Researcher: The target is the VWFC domain of rat intestinal mucin-like protein: CGCVGPDNVPREFGEHFEFDCKDCVCLEGGSGIVCQPKKCARGNLTTCEEDGTYLVVEADPDDKCCNTTSCK

The starting design is an 82-residue minibinder: SRFFTFTVKDDNGITETFFLDVEKESETSYTVYATSDLRDATIYLNLDDEADLYEKLRSKILQIARMYYKNPRIIGEKEANQ

Computed backbone of the complex, before any changes:
């Protein structure tokens, strides 16, 4: 009752997990696993709205799949 | 490996094309990788055999499409081999 993904790890229906820098979910009803590019929690800024600020992009030390973005 | 394309359309007129690559792992294990022309997602499916492969893939795509669309139906399908 669940999914076995490309990493051969059994997952429960509705379980979210990360694989290959993607956010994956084990679909209910045995429909398979759907993976999307990971949404990074700290930032996905492409512009800065405030005048006089600029975009800073740095690697996230806690997650090699992500960057942190900030203004100023 | 075998390659399939399914195009799905819902009641709102939205279409999505899925590109499926079926790889044989063993006599009892097949892995299906699906991507989309609309969403940046990868779908992984496992099959135990290739009996009725076309219908199995079609059914699985519709199951997935029902999670996103109202009353989806397949309006285009084809197979290409490498």
């Amino acid at each position: 009752c669940g999914c076995v993904g490309p990493d051969n790890v059994p997952r429960e229906f509705g379980e979210h997990f990360e694989f290959d820098c993607k956010d994956c979910v084990c679909l209910e009803g045995g429909s398979g696993i759907v993976c999307q590019p990971k949404k990074c929690a700290r930032g996905n800024l492409t512009t800065c709205e405030e005048d006089g600020t600029y975009l800073v992009v740095e690697a996230d030390p806690d997650d090699k799949c992500c960057n942190t973005t900030s203004c100023k | 490996s075998r390659f399939f394309t399914f195009t799905v359309k819902d009641d709102n007129g939205i279409t999505e094309t899925f590109f499926l690559d079926v790889e044989k792992e063993s006599e009892t294990s097949y892995t299906v990788y699906a991507t989309s022309d609309l969403r940046d997602a990868t779908i992984y499916l496992n099959l135990d055999d290739e009996a009725d492969l076309y219908e199995k893939l079609r059914s699985k795509i519709l199951q997935i499409a029902r999670m996103y669309y109202k009353n989806p139906r397949i309006i285009g399908e084809k197979e290409a081999n490498q």

Modeller: Every structure and binding outcome here is computed, not measured.

Researcher: The first mutant changes Asp40 on the binder's fourth strand and Ile64 on its first helix. The starting design has no reliable pose, so their contacts are unknown. Weaker or stronger: the binder with D40A/I64Y?

Modeller: Neither, by prediction. The mutant has no reliable pose either, so there are no contacts to interpret. The starting design remains the baseline.

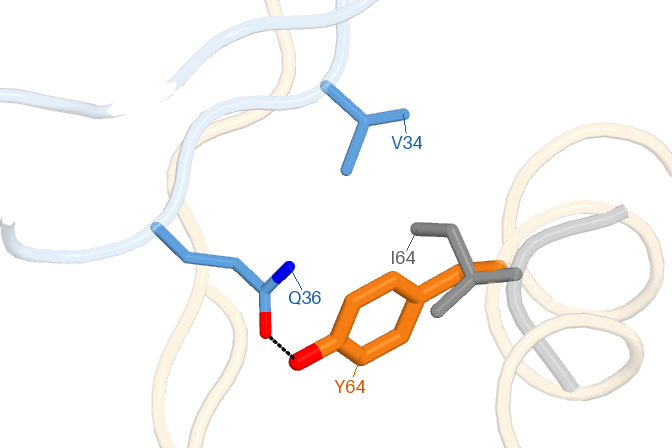
I64Y near target Val34 and Gln36, with the old binder overlaid on the new pose, the old side chain gray, the new one orange and target residues blue. Each close-up shows one of several predicted models, with close polar atoms joined by dashes; the text goes by what most predictions agree on, which may be fewer bonds.

Researcher: Binder Tyr44 and Asn46 lie on that same strand, also without known partners. Does Y44L/N46I weaken binding?

Modeller: Yes, it is predicted to. With the placement still uncertain, I can't say why, or which substitution is responsible.

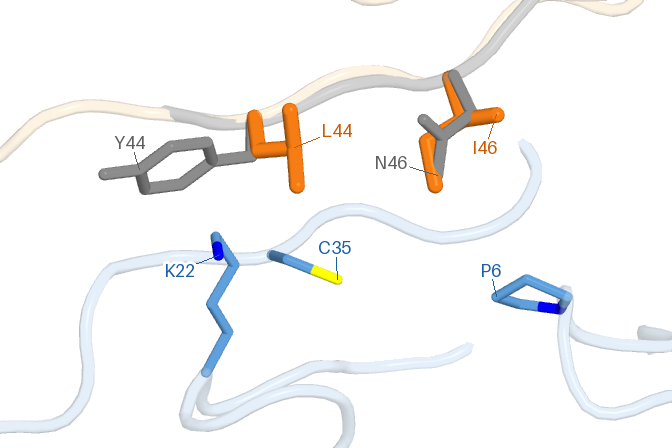
Y44L/N46I near target Pro6, Lys22 and Cys35, with the old binder overlaid on the new pose.

Researcher: Binder Ala41 is another strand residue with no assignable contacts. Is binding lost with A41M?

Modeller: No, predicted binding is gained, and a credible pose appears, with Met41 against target Gln36. The longer, flexible side chain probably reaches a surface that alanine cannot. This becomes the baseline.

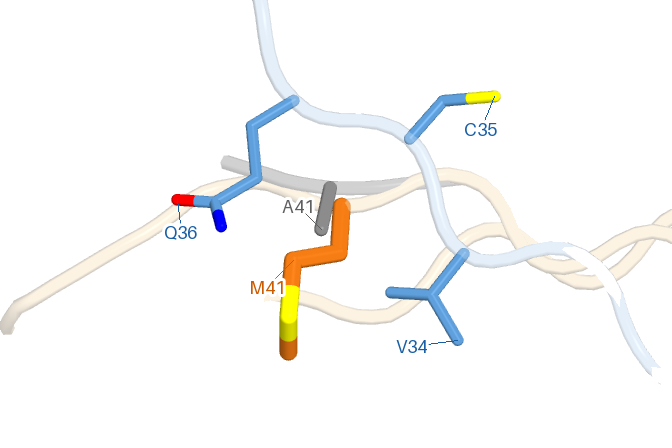
A41M beside target Val34, Cys35 and Gln36.

Researcher: In this pose, binder Ile43 rests on target Val34, and Tyr68 on the binder's helix hydrogen-bonds to target Gln36. Would I43W/Y68H tighten or loosen the grip?

Modeller: Loosen it slightly, in the model. Trp43 still meets Val34, but His68 has no steady partner, and other contacts shift along the strand and helix. The lost hydrogen bond may matter, though tryptophan's bulk could also be responsible.

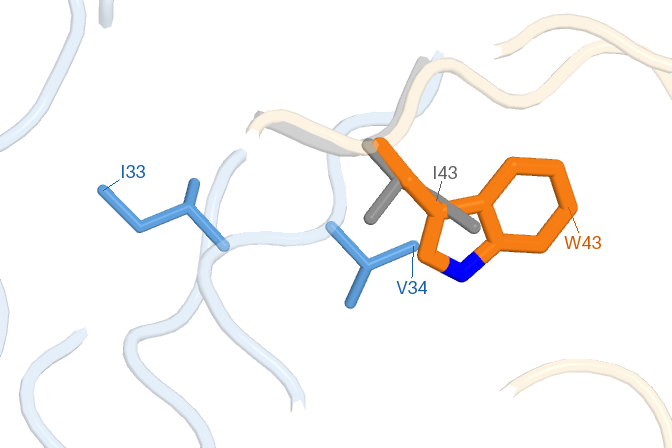
I43W beside target Ile33 and Val34.

Researcher: Lys60, on the binder's helix, only grazes the target's Leu27 to Gly32 loop and Val34. Weaker or stronger with K60V?

Modeller: Stronger, by prediction. Val60 sits against target Leu27 and Ser31. Binder Lys56 and Gln63 gain hydrogen bonds to Ser31, although Gln63 leaves Leu27. A compact nonpolar side chain probably lets the helix settle against the loop better than a long, charged one. K60V joins the baseline.

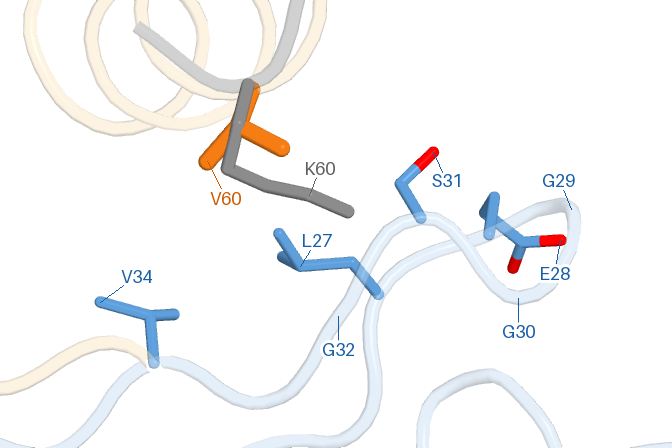
K60V with target Leu27 through Gly32 and Val34.

Researcher: Binder Tyr44 contacts target Pro6, Phe19, Ile33 and Cys35, and pairs its backbone with Ile33. Arg66, on the binder's helix, has no steady partner. Does Y44F/R66K weaken binding?

Modeller: No, predicted binding looks unaffected. Phe44 keeps tyrosine's contacts and Lys66 stays unengaged, while binder Thr42 loses touch with target Lys22. Neither substitution is kept.

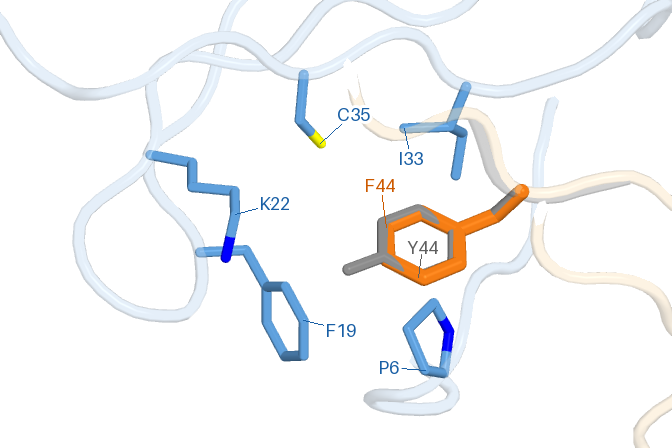
Y44F, from the double mutant, among target Pro6, Phe19, Lys22, Ile33 and Cys35.

Researcher: Is binding lost with Y44F alone, on that same largely nonpolar patch?

Modeller: No, it's preserved in the model. The ring contacts and backbone bond persist, suggesting that the hydroxyl is dispensable. The baseline keeps tyrosine.

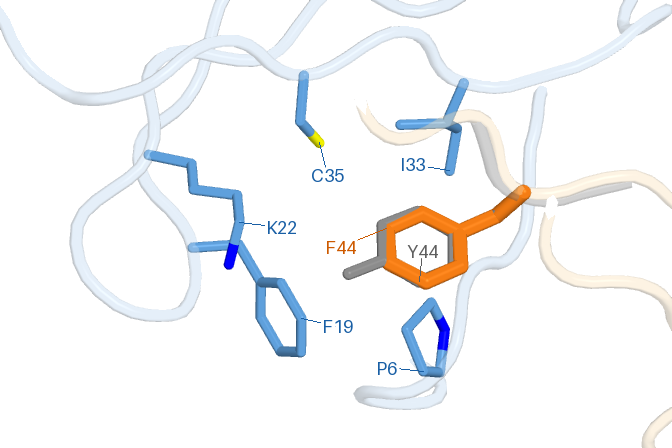
Y44F alone among target Pro6, Phe19, Lys22, Ile33 and Cys35.

Researcher: Arg39, on the binder's strand, just brushes target Gln36. Would R39E tighten or loosen the grip?

Modeller: Loosen it slightly, the prediction says. Glu39 forms a salt bridge with the target's Lys39, but binder Thr42 and Tyr44 lose target Lys22 and Phe19 respectively, and binder Lys56 loses its bond to target Ser31. The new charge pair apparently doesn't repay those losses.

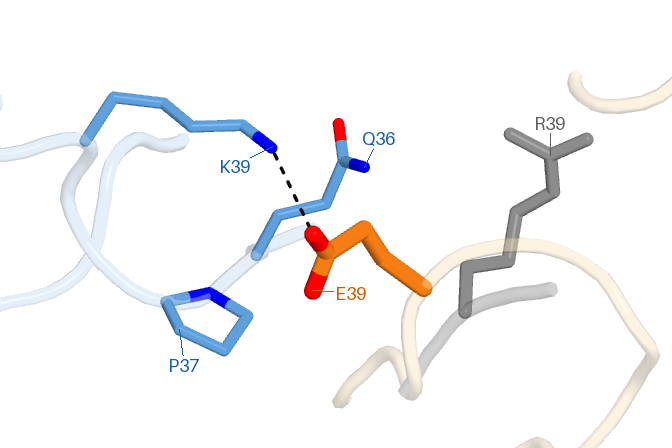
R39E near target Gln36, Pro37 and Lys39.

Researcher: Binder Met41 lies against target Val34 and Gln36. Weaker or stronger: the binder with M41Y?

Modeller: Weaker, as modelled. Tyr41 touches the same residues, but the binder's helix loses hydrogen bonds to the backbone of target Glu28 and Ser31, despite gaining one from Ser59 to Ser31. A rigid ring may seat the binder less well than flexible methionine.

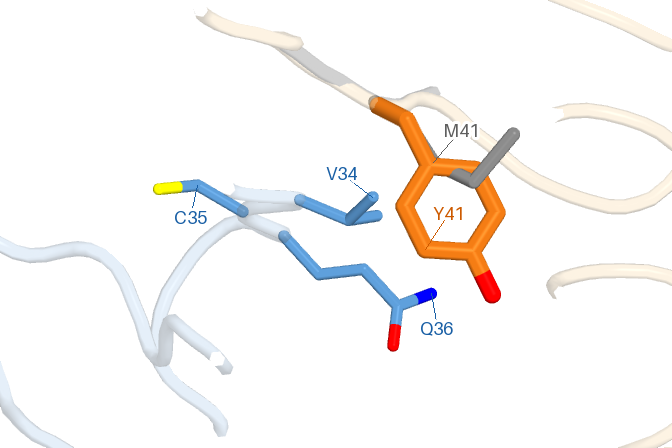
M41Y beside target Val34, Cys35 and Gln36.

Researcher: Binder Thr42 touches target Lys22 and pairs its backbone with target Cys35, beside the patch under binder Tyr44. Does T42L/Y44F weaken binding?

Modeller: No, computed binding is about the same. Phe44 loses target Phe19, but both positions keep their backbone hydrogen bonds. Such strand pairing doesn't require a particular side chain, which may explain the tolerance.

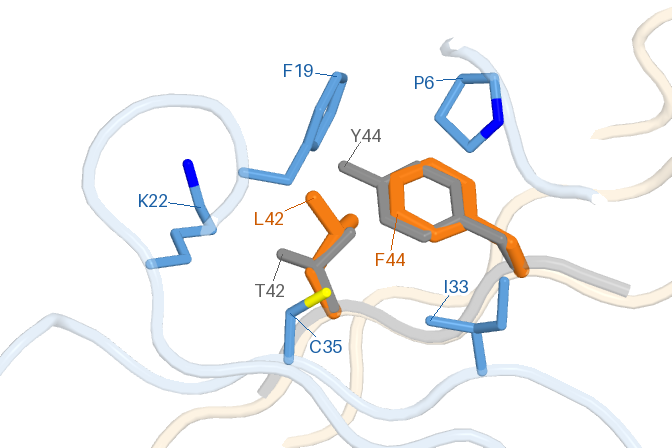
T42L/Y44F with target Pro6, Phe19, Lys22, Ile33 and Cys35.

Researcher: Is binding lost with T42M, replacing that same threonine beside target Lys22 and Cys35?

Modeller: Yes, predicted binding declines slightly. Met42 keeps those contacts, but binder Tyr44 loses target Phe19, and binder Asn46 its bond to target Val4. The previous mutant lost these too without penalty, so the contacts don't explain the difference.

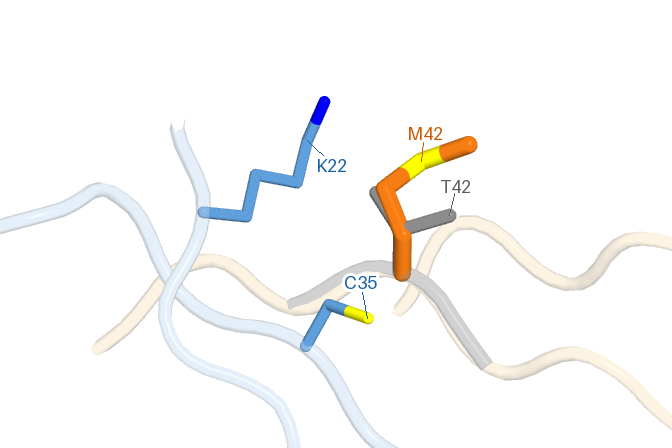
T42M beside target Lys22 and Cys35.

Researcher: Binder Asp40 skims target Cys35, Gln36 and Pro37, while binder Ile43 rests on target Val34. Would D40T/I43K tighten or loosen the grip?

Modeller: Loosen it greatly, by prediction, and no reliable pose remains. Placing a charged lysine against nonpolar Val34 is a plausible cause, since burying an unpaired charge is costly, but neither substitution appears alone.

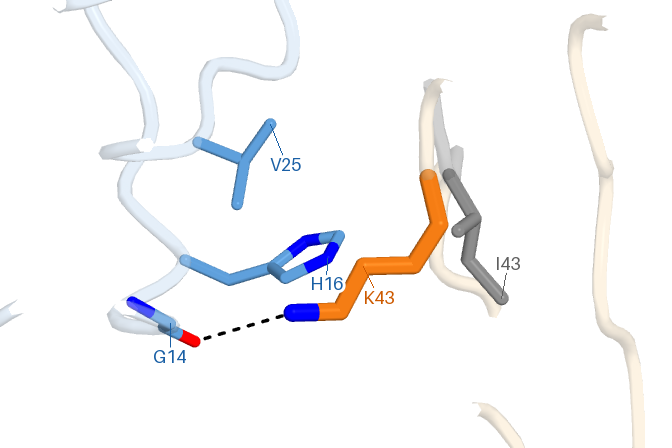
I43K near target Gly14, His16 and Val25, with the old binder overlaid on the new pose.

Researcher: Binder Asn46 hydrogen-bonds to the backbone of target Val4. Weaker or stronger with N46V?

Modeller: Neither, in the model. Valine's side chain cannot make that bond and only grazes Val4, so the bond seems to contribute little. The baseline stands.

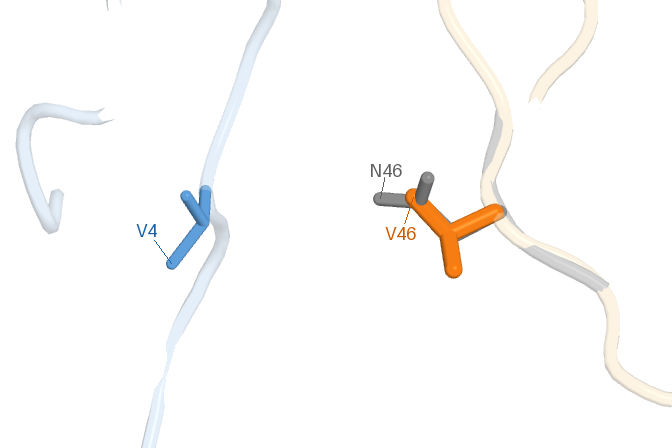
N46V beside target Val4.

Researcher: Binder Lys56 touches target Ser31 and hydrogen-bonds to its backbone, while binder Asp40 skims target Cys35 to Pro37. Does D40V/K56R weaken binding?

Modeller: No, it slightly strengthens predicted binding. Both new residues keep the old contacts, and binder Gln63 regains target Leu27. Valine suits a strand, and arginine offers more ways to donate hydrogen bonds, but I can't separate their effects. Both enter the baseline.

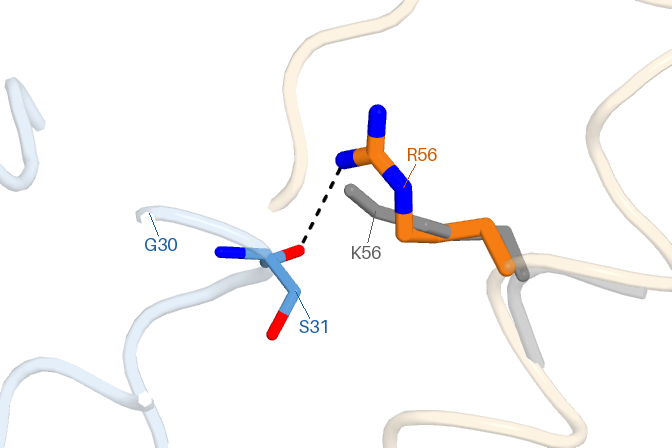
K56R beside target Gly30 and Ser31.

Researcher: Binder Val40 has only glancing contact with target Cys35, Gln36 and Pro37. Is binding lost with V40P?

Modeller: Yes, modelled binding declines. Pro40 settles on Pro37, but binder Met41 loses Gln36, and binder Gln63 no longer lies against target Leu27 and Glu28. Proline's constrained backbone may distort the strand and shift the interface.

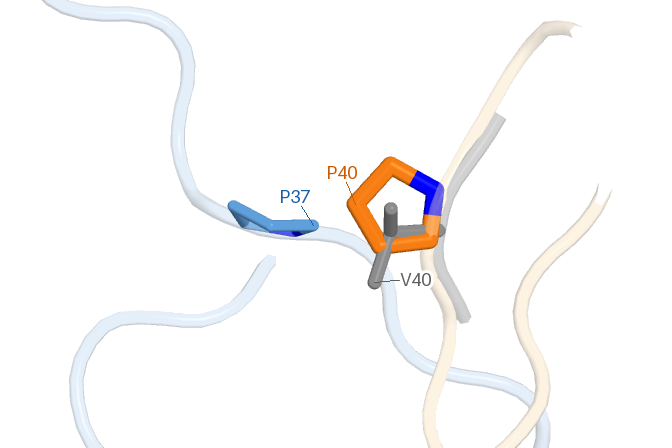
V40P beside target Pro37.

Researcher: Binder Thr42 still meets target Lys22, and binder Tyr44 covers target Pro6, Phe19, Ile33 and Cys35. Would T42F/Y44W tighten or loosen the grip?

Modeller: Neither, likely, going by the prediction. Phe42 keeps Lys22, while Trp44's ring rests only on Pro6 and Cys35. The backbone pairing survives, and the extra bulk seems to bring no net benefit.

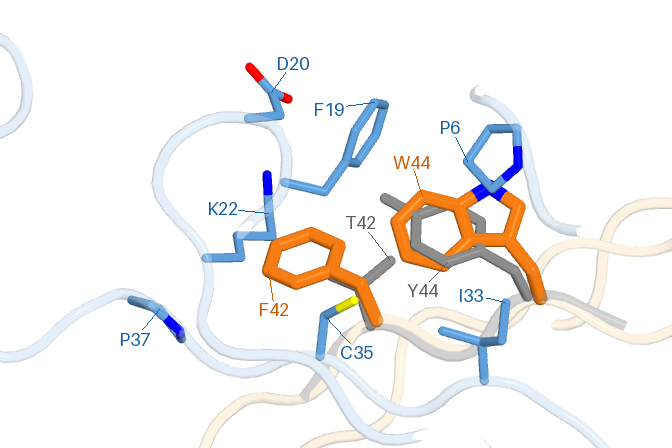
T42F/Y44W among target Pro6, Phe19, Asp20, Lys22, Ile33, Cys35 and Pro37.

Researcher: Weaker or stronger: the binder with Y44K, replacing the ring on that patch?

Modeller: Weaker, as computed. Lys44 keeps the backbone bond to target Ile33 but none of the ring's packing. Backbone pairing apparently cannot make up for losing an aromatic face on this nonpolar surface.

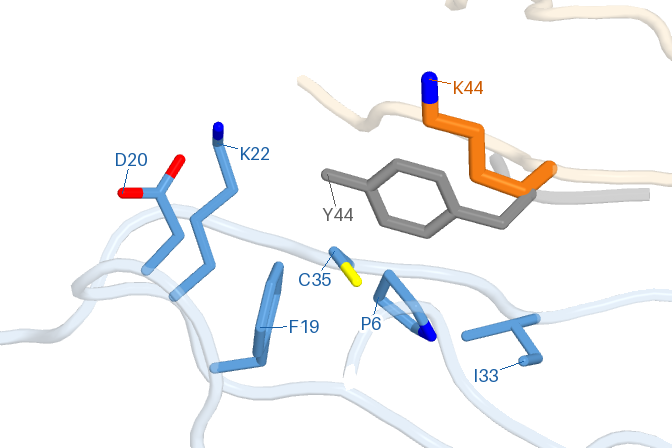
Y44K among target Pro6, Phe19, Asp20, Lys22, Ile33 and Cys35.

Researcher: Binder Asn46 bonds to target Val4, and Tyr54 on the binder's helix has no steady target contact. Does N46P/Y54L weaken binding?

Modeller: No, binding looks unaffected in the model. Pro46 merely brushes target Gly30, Ser31 and Gly32, and Leu54 stays unengaged. The Val4 bond again seems dispensable, and the baseline is unchanged.

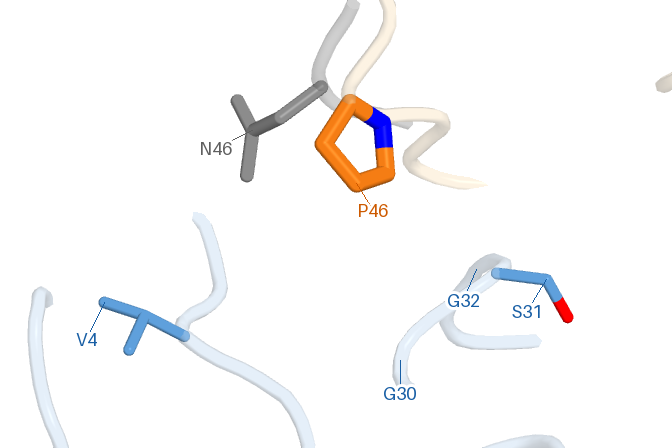
N46P near target Val4, Gly30, Ser31 and Gly32.

Researcher: Which design comes out best overall?

Modeller: The one carrying D40V/A41M/K56R/K60V. Its predicted binding is far better than the starting design's, with moderate confidence in the interface.

Its sequence is: SRFFTFTVKDDNGITETFFLDVEKESETSYTVYATSDLRVMTIYLNLDDEADLYERLRSVILQIARMYYKNPRIIGEKEANQ

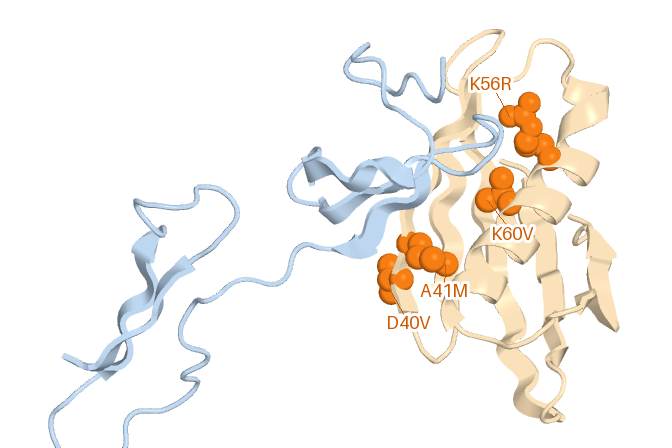
The final complex, with the target pale blue, the binder pale orange and the side chains that differ from the start as orange spheres.

Researcher: What does this target want from a binder?

Modeller: The predictions favor a strand that pairs with the target's own, through backbone bonds from binder positions 42 and 44 to target Cys35 and Ile33. Along that binder strand, they favor flexible methionine at 41 against target Val34 and Gln36, nonpolar isoleucine at 43 against Val34, and an aromatic ring at 44 over target Pro6, Phe19, Ile33 and Cys35. Position 46 is permissive, and larger side chains at 42 bring no evident gain.

On the binder's helix, they favor compact valine at 60 against target Leu27 and Ser31, with the polar side chains of Arg56 and Gln63 hydrogen-bonding to that loop. Binder Ile64 on target Val34 and binder Tyr68 bonded to target Gln36 complete the modelled interface, though their individual worth is not isolated.

The predictions argue against proline at binder position 40, tyrosine at 41, lysine at 44 and probably lysine at 43. They also mildly disfavor glutamate at 39, where a new salt bridge comes with lost contacts elsewhere.